The target is a CsbD-like domain-containing protein from Dictyobacteraceae.

Target sequence: MSNEYENKDLGTKGDENTLKGKAKEAAGKIQSALGKATDNPKIEGKGDARQVEGKTQKTVGHTERKIDNALDPEKP

Starting nanobody binder, numbered sequentially: QVQLQESGGGLVQAGGSLRLSCAASGNIPSDNVMGWYRQAPGKERELVAGILGGGIADYADSVKGRFTISRDNAKNTVYLQMNSLKPEDTAVYYCAVVLLAPSPGGDDYPYWGQGTQVTVSS

This is the structural model for those sequences.
Amino acid sequence: MSNEYENKDLGTKGDENTLKGKAKEAAGKIQSALGKATDNPKIEGKGDARQVEGKTQKTVGHTERKIDNALDPEKP
Amino acid sequence: QVQLQESGGGLVQAGGSLRLSCAASGNIPSDNVMGWYRQAPGKERELVAGILGGGIADYADSVKGRFTISRDNAKNTVYLQMNSLKPEDTAVYYCAVVLLAPSPGGDDYPYWGQGTQVTVSS
């Protein structure tokens, strides 16, 4: 029987979001470099947008880890 | 599903060199970024280098001039040549492949390898 409270803790979710965000950010940065190298504003713009999305997801992940650390009963 | 297998890690003295390899298996769409990340004890995983299929690459500032990333598209394999290694390069090195969605905000999907240990002794 599934437990309705069976969830990943916030820290684990945060770490996953951080890793996904870092990967997207890196990929976006390299795609932007391609757009610049080929004078292709559409490709550069896609890379820039992907970089922003990755930074946002990374920031969410860091925030979730920070909140989880603050709520950990084993820490002050 | 994409599976990644890293190899080439080990113990090396400072100033030495290692070459890491990562083979991706499965049906991989051509629009992807392959790369290497590393995680030292107590630190967050960080980008080391990434490369598109056309050869455009980017590097972390800390490894520029010492590390070279390359890829063999026919083998779906990415390589990291690490020269002039320092004790600060000691970490678990993870291969990653990011499948790029056609549009930003789509379902970009990162695959991660299991990691290979690199230890640089002084």
């Amino acid at each position: 029987m599934s437990n309705e409270y069976e969830n990943k803790d916030l820290g684990t979710k945060g770490d996953e979001n951080t890793l996904k965000g870092k990967a997207k950010e890196a990929a976006g940065k390299i795609q932007s470099a391609l757009g610049k190298a080929t004078d292709n504003p559409k490709i550069e713009g896609k890379g820039d947008a992907r970089q922003v999305e990755g930074k946002t997801q990374k920031t969410v992940g860091h925030t979730e880890r920070k909140i989880d650390n603050a709520l950990d009963p084993e820490k002050p | 599903q994409v599976q990644l297998q890293e190899s080439g890690g080990g113990l090396v003295q400072a100033g030495g060199s290692l070459r890491l390899s990562c083979a991706a298996s499965g049906n991989i769409p051509s629009d992807n970024v392959m790369g290497w990340y590393r995680q030292a004890p107590g630190k967050e995983r960080e980008l080391v280098a990434g490369i598109l299929g056309g050869g455009i690459a980017d590097y972390a500032d800390s490894v520029k001039g010492r590390f070279t990333i390359s890829r063999d598209n026919a083998k779906n394999t990415v390589y990291l040549q690490m020269n002039s290694l320092k004790p600060e390069d000691t970490a678990v090195y993870y291969c990653a492949v990011v499948l790029l969605a056609p549009s930003p905000g789509g379902d970009d999907y990162p695959y991660w390898g299991q990691g290979t240990q690199v230890t640089v002794s002084s």

The structures and binding effects described here are predicted by computation, not measured in a laboratory.

## Candidate 1

Problem: What is the expected effect of histidine in place of the binder's Ser103?

Solution: It is expected to enhance binding. Either residue at this CDR3 position only grazes the target's Arg50, so the contacts leave the gain unexplained. This candidate becomes the reference, the best design so far, which each new candidate modifies and is compared with.

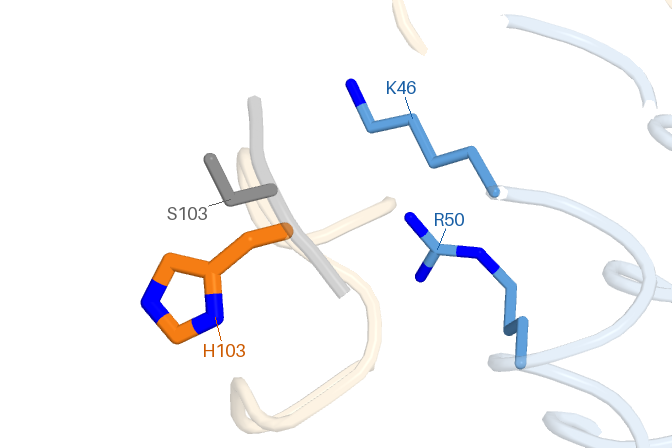
Histidine in place of Ser103 near the target's Lys46 and Arg50, with the old side chain gray, the new one orange and target residues blue. The close-ups each come from a single predicted structure, whose polar contacts are dashed; the text goes by what most predictions agree on, which may be fewer bonds.

## Candidate 2

Problem: What happens to affinity with glycine in place of Asp58 and proline in place of Gly105?

Solution: Predicted affinity falls sharply, and no reliable binding arrangement emerges. In the reference, Asp58 in CDR2 forms a salt bridge with the target's Lys29, while Gly105 in CDR3 brushes Lys24 and Glu53. Losing the charge or stiffening the loop could be responsible.

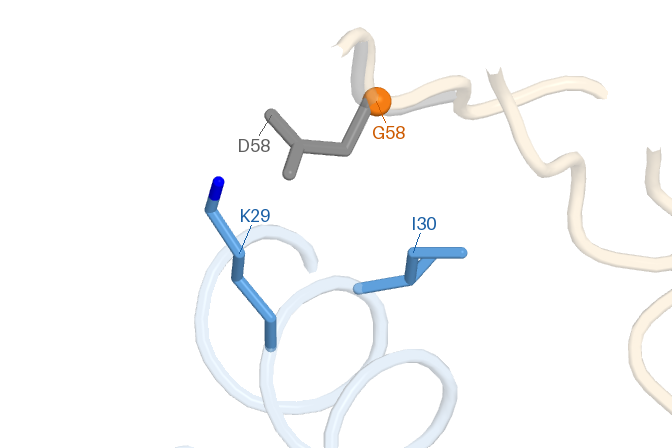
Glycine in place of Asp58, overlaid on the reference pose by the target's Lys29 and Ile30.

## Candidate 3

Problem: Could glutamate in place of Tyr109 and glutamine in place of Pro110 give a tighter hold?

Solution: Yes, a tighter hold is predicted. Both original CDR3 residues rest against the target's Lys20, and Pro110 also meets Ala23. Glu109 makes no lasting contact, but Gln110 packs against Lys20 and hydrogen-bonds to its backbone.

The binder's Tyr37 and Val98 gain packing on the target's Ala23 and Ala27, respectively, while CDR3's backbone bonds to Lys24 and Glu44's packing on Lys22 disappear. Neither mutation can be credited alone, and both enter the reference.

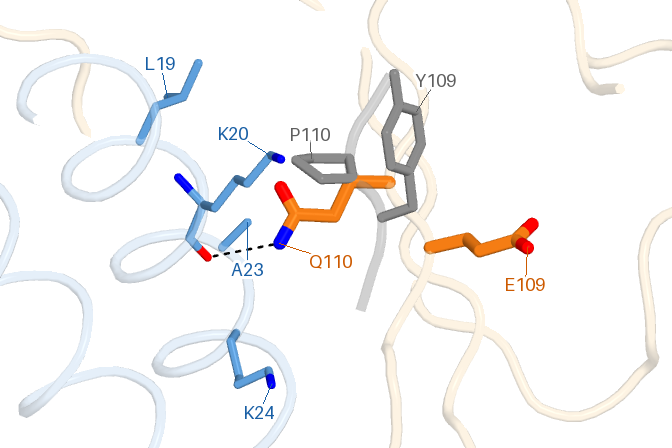
Glutamate and glutamine in place of Tyr109 and Pro110, near the target's Lys20 and Ala23.

## Candidate 4

Problem: Is proline in place of Leu52, with arginine in place of Leu100, an upgrade or a downgrade?

Solution: A large predicted downgrade, with no trustworthy pose. Leu52 in CDR2 normally covers the target's hydrophobic Ile30 and Leu34, and Leu100 in CDR3 lies against Arg50. Proline may distort CDR2, or arginine may repel Arg50.

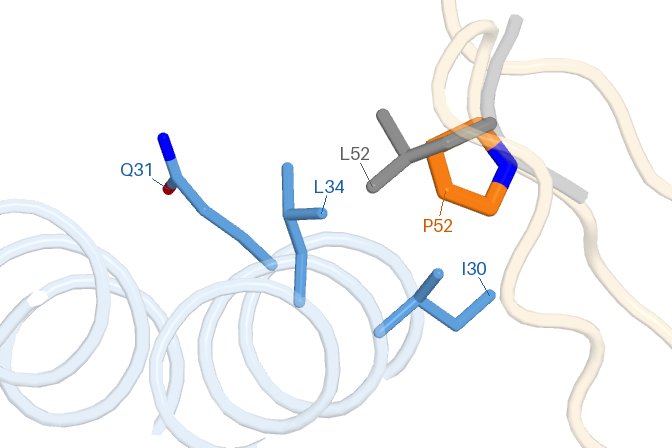
Proline in place of Leu52, overlaid on the reference pose by the target's Ile30 and Leu34.

## Candidate 5

Problem: With asparagine in place of Val98, does the binder hold on any differently?

Solution: Yes, it is predicted to lose much of its hold. This CDR3 position trades packing on the target's Ala27 for a hydrogen bond to the backbone of Ala23, and the binder's Asp108 stops packing against Arg50. A polar amide probably suits this alanine-rich helix face poorly.

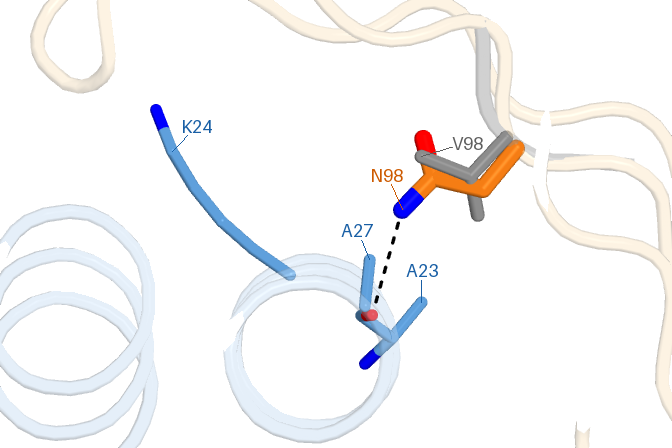
Asparagine in place of Val98, near the target's Ala23 and Ala27.

## Candidate 6

Problem: How should phenylalanine in place of Leu100 affect binding?

Solution: It is expected to diminish binding greatly. The ring keeps leucine's contact with the target's Arg50 and also reaches Ala27 and Gln31. However, the binder's Pro102 loses its backbone bond to Lys46, and Asp108 its packing on Lys24, suggesting that the bulk disturbs CDR3.

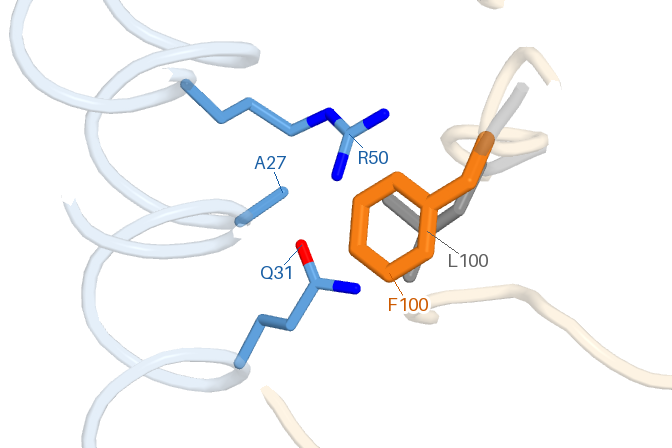
Phenylalanine in place of Leu100, among the target's Ala27, Gln31 and Arg50.

## Candidate 7

Problem: What happens to affinity with methionine in place of Ile51 and glutamine in place of Pro102?

Solution: Predicted affinity holds about steady. Position 51 in CDR2 still only skims the target's Ile30. Position 102 in CDR3 still bonds to Lys46 through its own backbone, which may explain why another side chain is tolerated. Neither mutation is kept.

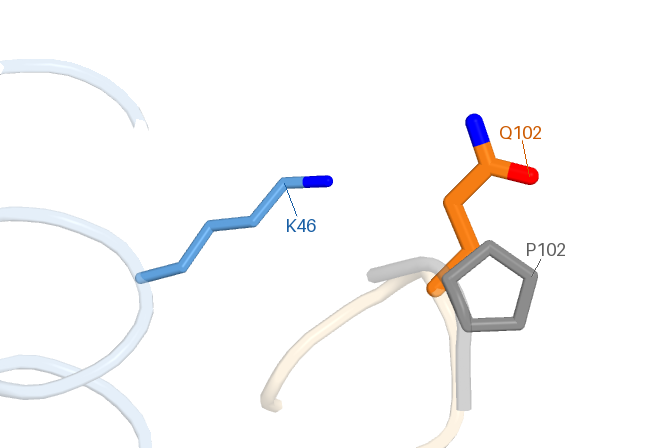
Glutamine in place of Pro102, beside the target's Lys46.

## Candidate 8

Problem: Could alanine in place of Val33 tighten the hold?

Solution: No, the modelled hold is looser. Both residues touch the target's Ala27 from CDR1, but the smaller alanine probably fills the space less completely.

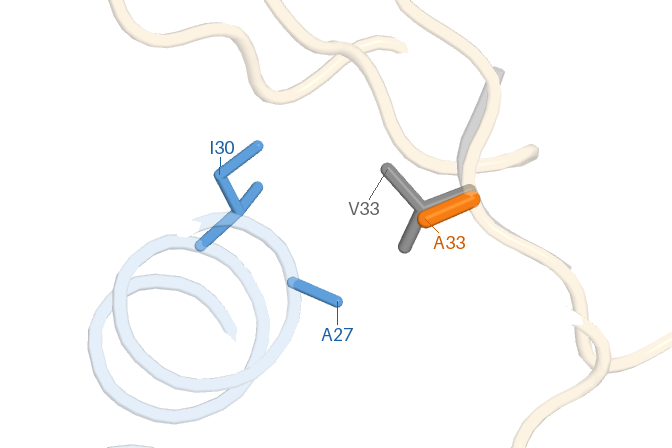
Alanine in place of Val33, near the target's Ala27 and Ile30.

## Candidate 9

Problem: Is tyrosine in place of Asp58 an upgrade or a downgrade?

Solution: A predicted downgrade. Tyrosine preserves packing against the target's Lys29 and Ile30 but cannot form aspartate's salt bridge with Lys29. Negative charge appears more useful here than a large ring.

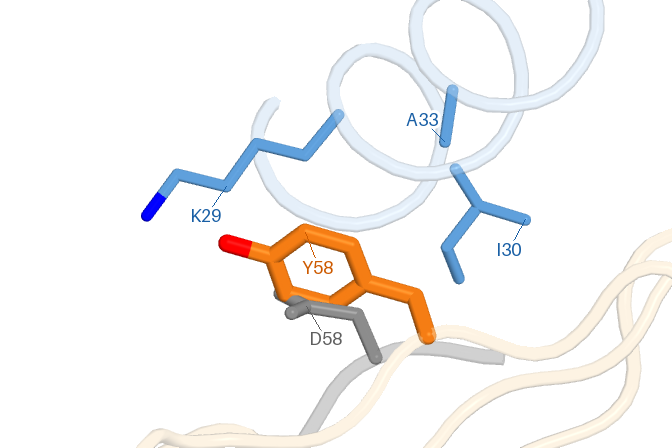
Tyrosine in place of Asp58, near the target's Lys29 and Ile30.

## Candidate 10

Problem: Do serine in place of Leu100 and proline in place of Gly106 change the hold?

Solution: Yes, the predicted hold is far weaker, with no dependable pose. Serine may be too short to replace leucine against the target's Arg50. Proline could also strain CDR3 where glycine passes lightly by Lys24, and these effects cannot be separated.

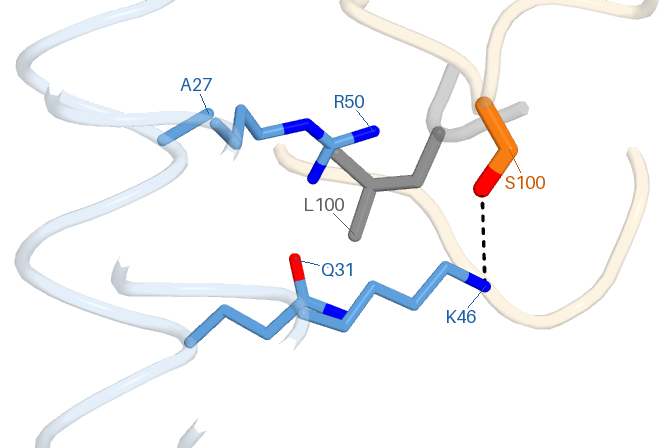
Serine in place of Leu100, near the target's Ala27, Gln31 and Arg50.

## Candidate 11

Problem: What is the expected effect of histidine in place of Pro104 and lysine in place of Asp108?

Solution: Binding is expected to diminish severely, and the model finds no convincing complex. In the reference CDR3, Pro104 sits against the target's Lys46 and Ala49, while Asp108 packs against Lys24 and forms a salt bridge with Arg50. Lysine would bring positive charge to positive neighbors, though replacing proline may also matter.

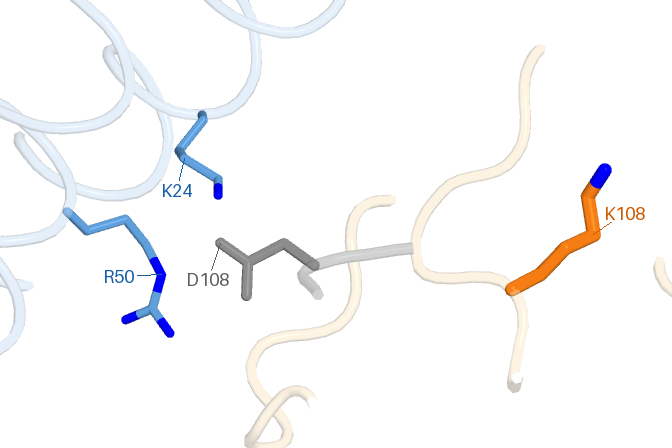
Lysine in place of Asp108, overlaid on the reference pose by the target's Lys24 and Arg50.

## Candidate 12

Problem: What happens to affinity with lysine in place of Leu100?

Solution: Predicted affinity drops steeply, and the binder's placement becomes uncertain. Leucine offers the target's Arg50 a neutral surface, whereas lysine may repel it. Together with the phenylalanine result, this suggests that both size and charge matter here.

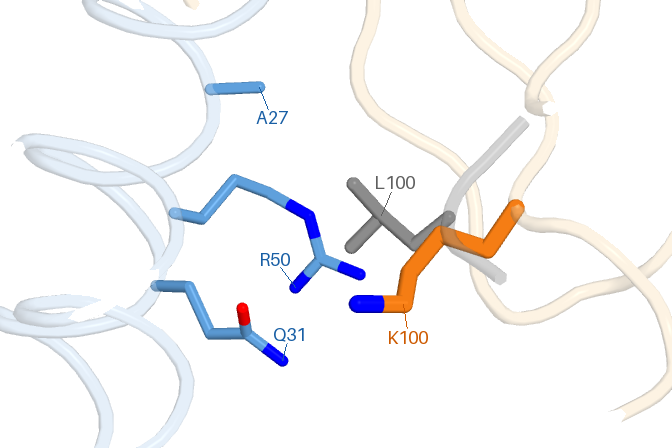
Lysine in place of Leu100, overlaid on the reference pose by the target's Ala27, Gln31 and Arg50.

## Candidate 13

Problem: Could tyrosine in place of Val33 strengthen the hold?

Solution: No, a much looser hold is predicted. Tyrosine extends valine's contact with the target's Ala27 to Ala26 and Ile30, but the binder's Val98 loses touch with Ala27. Since alanine also fares worse, this space seems to suit valine's intermediate size.

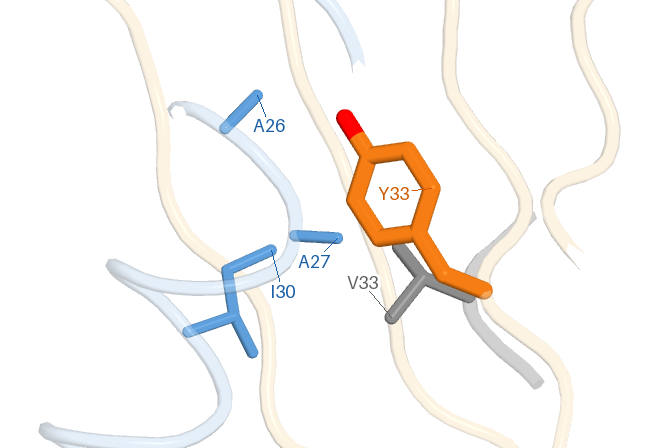
Tyrosine in place of Val33, beside the target's Ala26, Ala27 and Ile30.

## Candidate 14

Problem: Is leucine in place of Pro104 an upgrade or a downgrade?

Solution: A large downgrade in predicted binding. Leucine keeps proline's contact with the target's Lys46 but loses Ala49. Proline's compact, rigid ring may both fit this helix and shape CDR3.

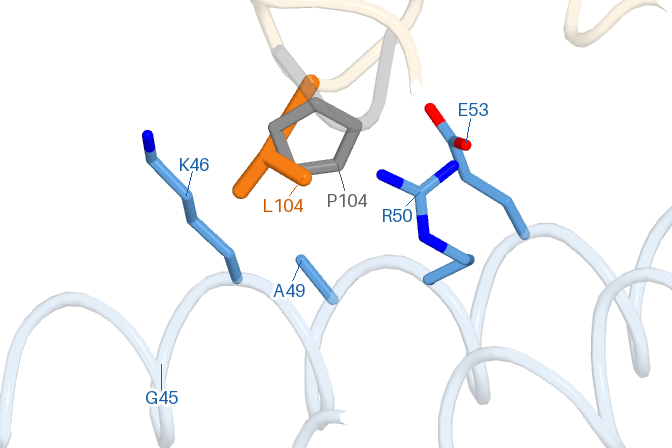
Leucine in place of Pro104, near the target's Lys46 and Ala49.

## Candidate 15

Problem: With aspartate in place of Ile56 and tyrosine in place of Gly105, does the hold change?

Solution: Yes, the binder is predicted to lose some hold. Ile56 in CDR2 covers the target's Ala33 and Leu34, whereas aspartate reaches only Leu34 and brings charge to a hydrophobic patch. Tyr105 packs against Glu53, replacing glycine's backbone hydrogen bond to it. Either change could outweigh the bonds that CDR3 gains with Lys24.

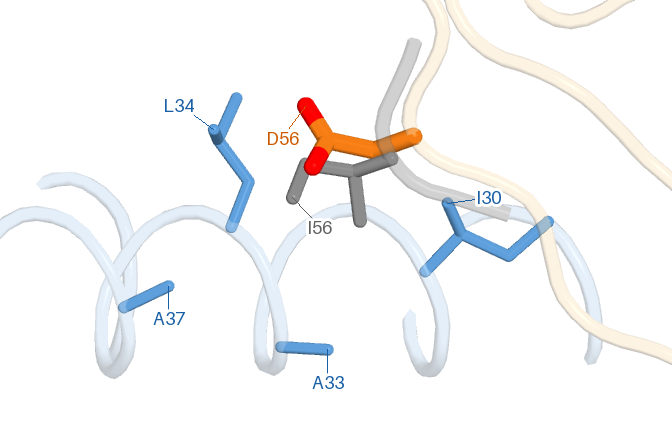
Aspartate in place of Ile56, near the target's Ala33 and Leu34.

## Candidate 16

Problem: How should glycine in place of Ile56 affect binding?

Solution: It is expected to diminish binding greatly. Packing on the target's Ala33 and Leu34 vanishes, and the binder shifts, leaving glycine in faint contact with Ala26 and Ile30. The binder's Val98 and Asp108 also lose packing, so isoleucine probably helps anchor the whole pose.

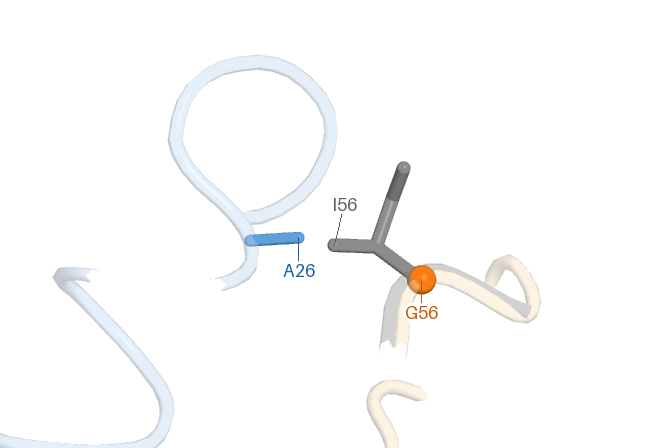
Glycine in place of Ile56 near the target's Ala26, with the reference binder overlaid on the new pose.

## Candidate 17

Problem: What happens to affinity with serine in place of Gly105?

Solution: Predicted affinity rises, and this candidate becomes the reference. Serine gives up glycine's backbone bond to the target's Glu53 and only brushes Glu53 and Lys24. Meanwhile, Lys24 gains backbone hydrogen bonds from the binder's Pro104 and Gly106 and a salt bridge with Asp108. Serine may settle the loop, but the same bonds appear in candidate 15, so they cannot be the whole explanation.

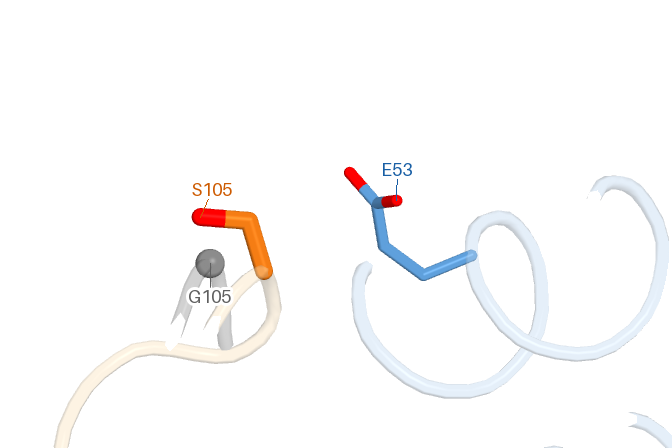
Serine in place of Gly105, beside the target's Glu53.

## What the predictions favor

The best design carries His103, Ser105, Glu109 and Gln110, all in CDR3. It has a confidently modelled interface and is predicted to bind far better than the starting nanobody.

Final sequence: QVQLQESGGGLVQAGGSLRLSCAASGNIPSDNVMGWYRQAPGKERELVAGILGGGIADYADSVKGRFTISRDNAKNTVYLQMNSLKPEDTAVYYCAVVLLAPHPSGDDEQYWGQGTQVTVSS

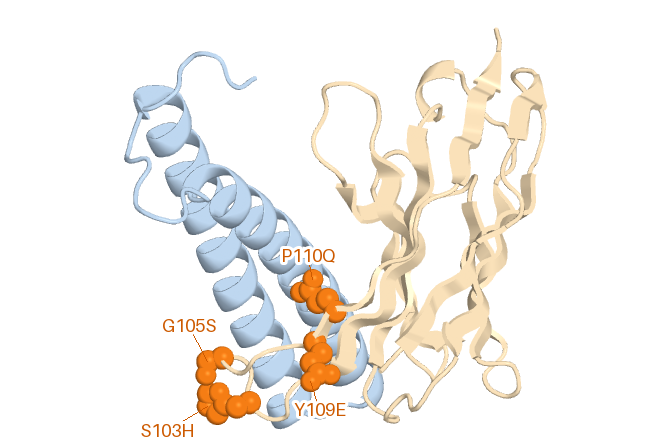
The final complex, with the target pale blue, the binder pale orange and side chains that differ from the start as orange spheres.

Along the target's helical face from Ala23 to Leu34, the predictions favor closely fitting hydrophobic side chains: the binder's Val33 and Val98 against Ala27, Leu52 against Ile30 and Leu34, and Ile56 against Ala33 and Leu34. The framework residues Tyr37, Arg45, Leu47 and Trp112 add packing, though none is varied here.

The target's positive charges suit acidic partners: Asp58 for Lys29, Asp108 for Lys24 and Arg50, and the framework's Glu44 for Lys22. Elsewhere in CDR3, the predictions favor leucine at 100 against Arg50, proline at 104 against Lys46 and Ala49, histidine at 103 and serine at 105. Glu109 and Gln110 are favored as a pair, with the glutamine bonding to the backbone of the target's Lys20.

The changes to avoid are bulky rings at binder positions 33 and 100, smaller residues at 33 and 56, a polar amide at 98, positive charge near the target's Arg50, and the loss of Asp58 or Pro104. In these predictions, a side chain's fit matters more than how many target residues it touches.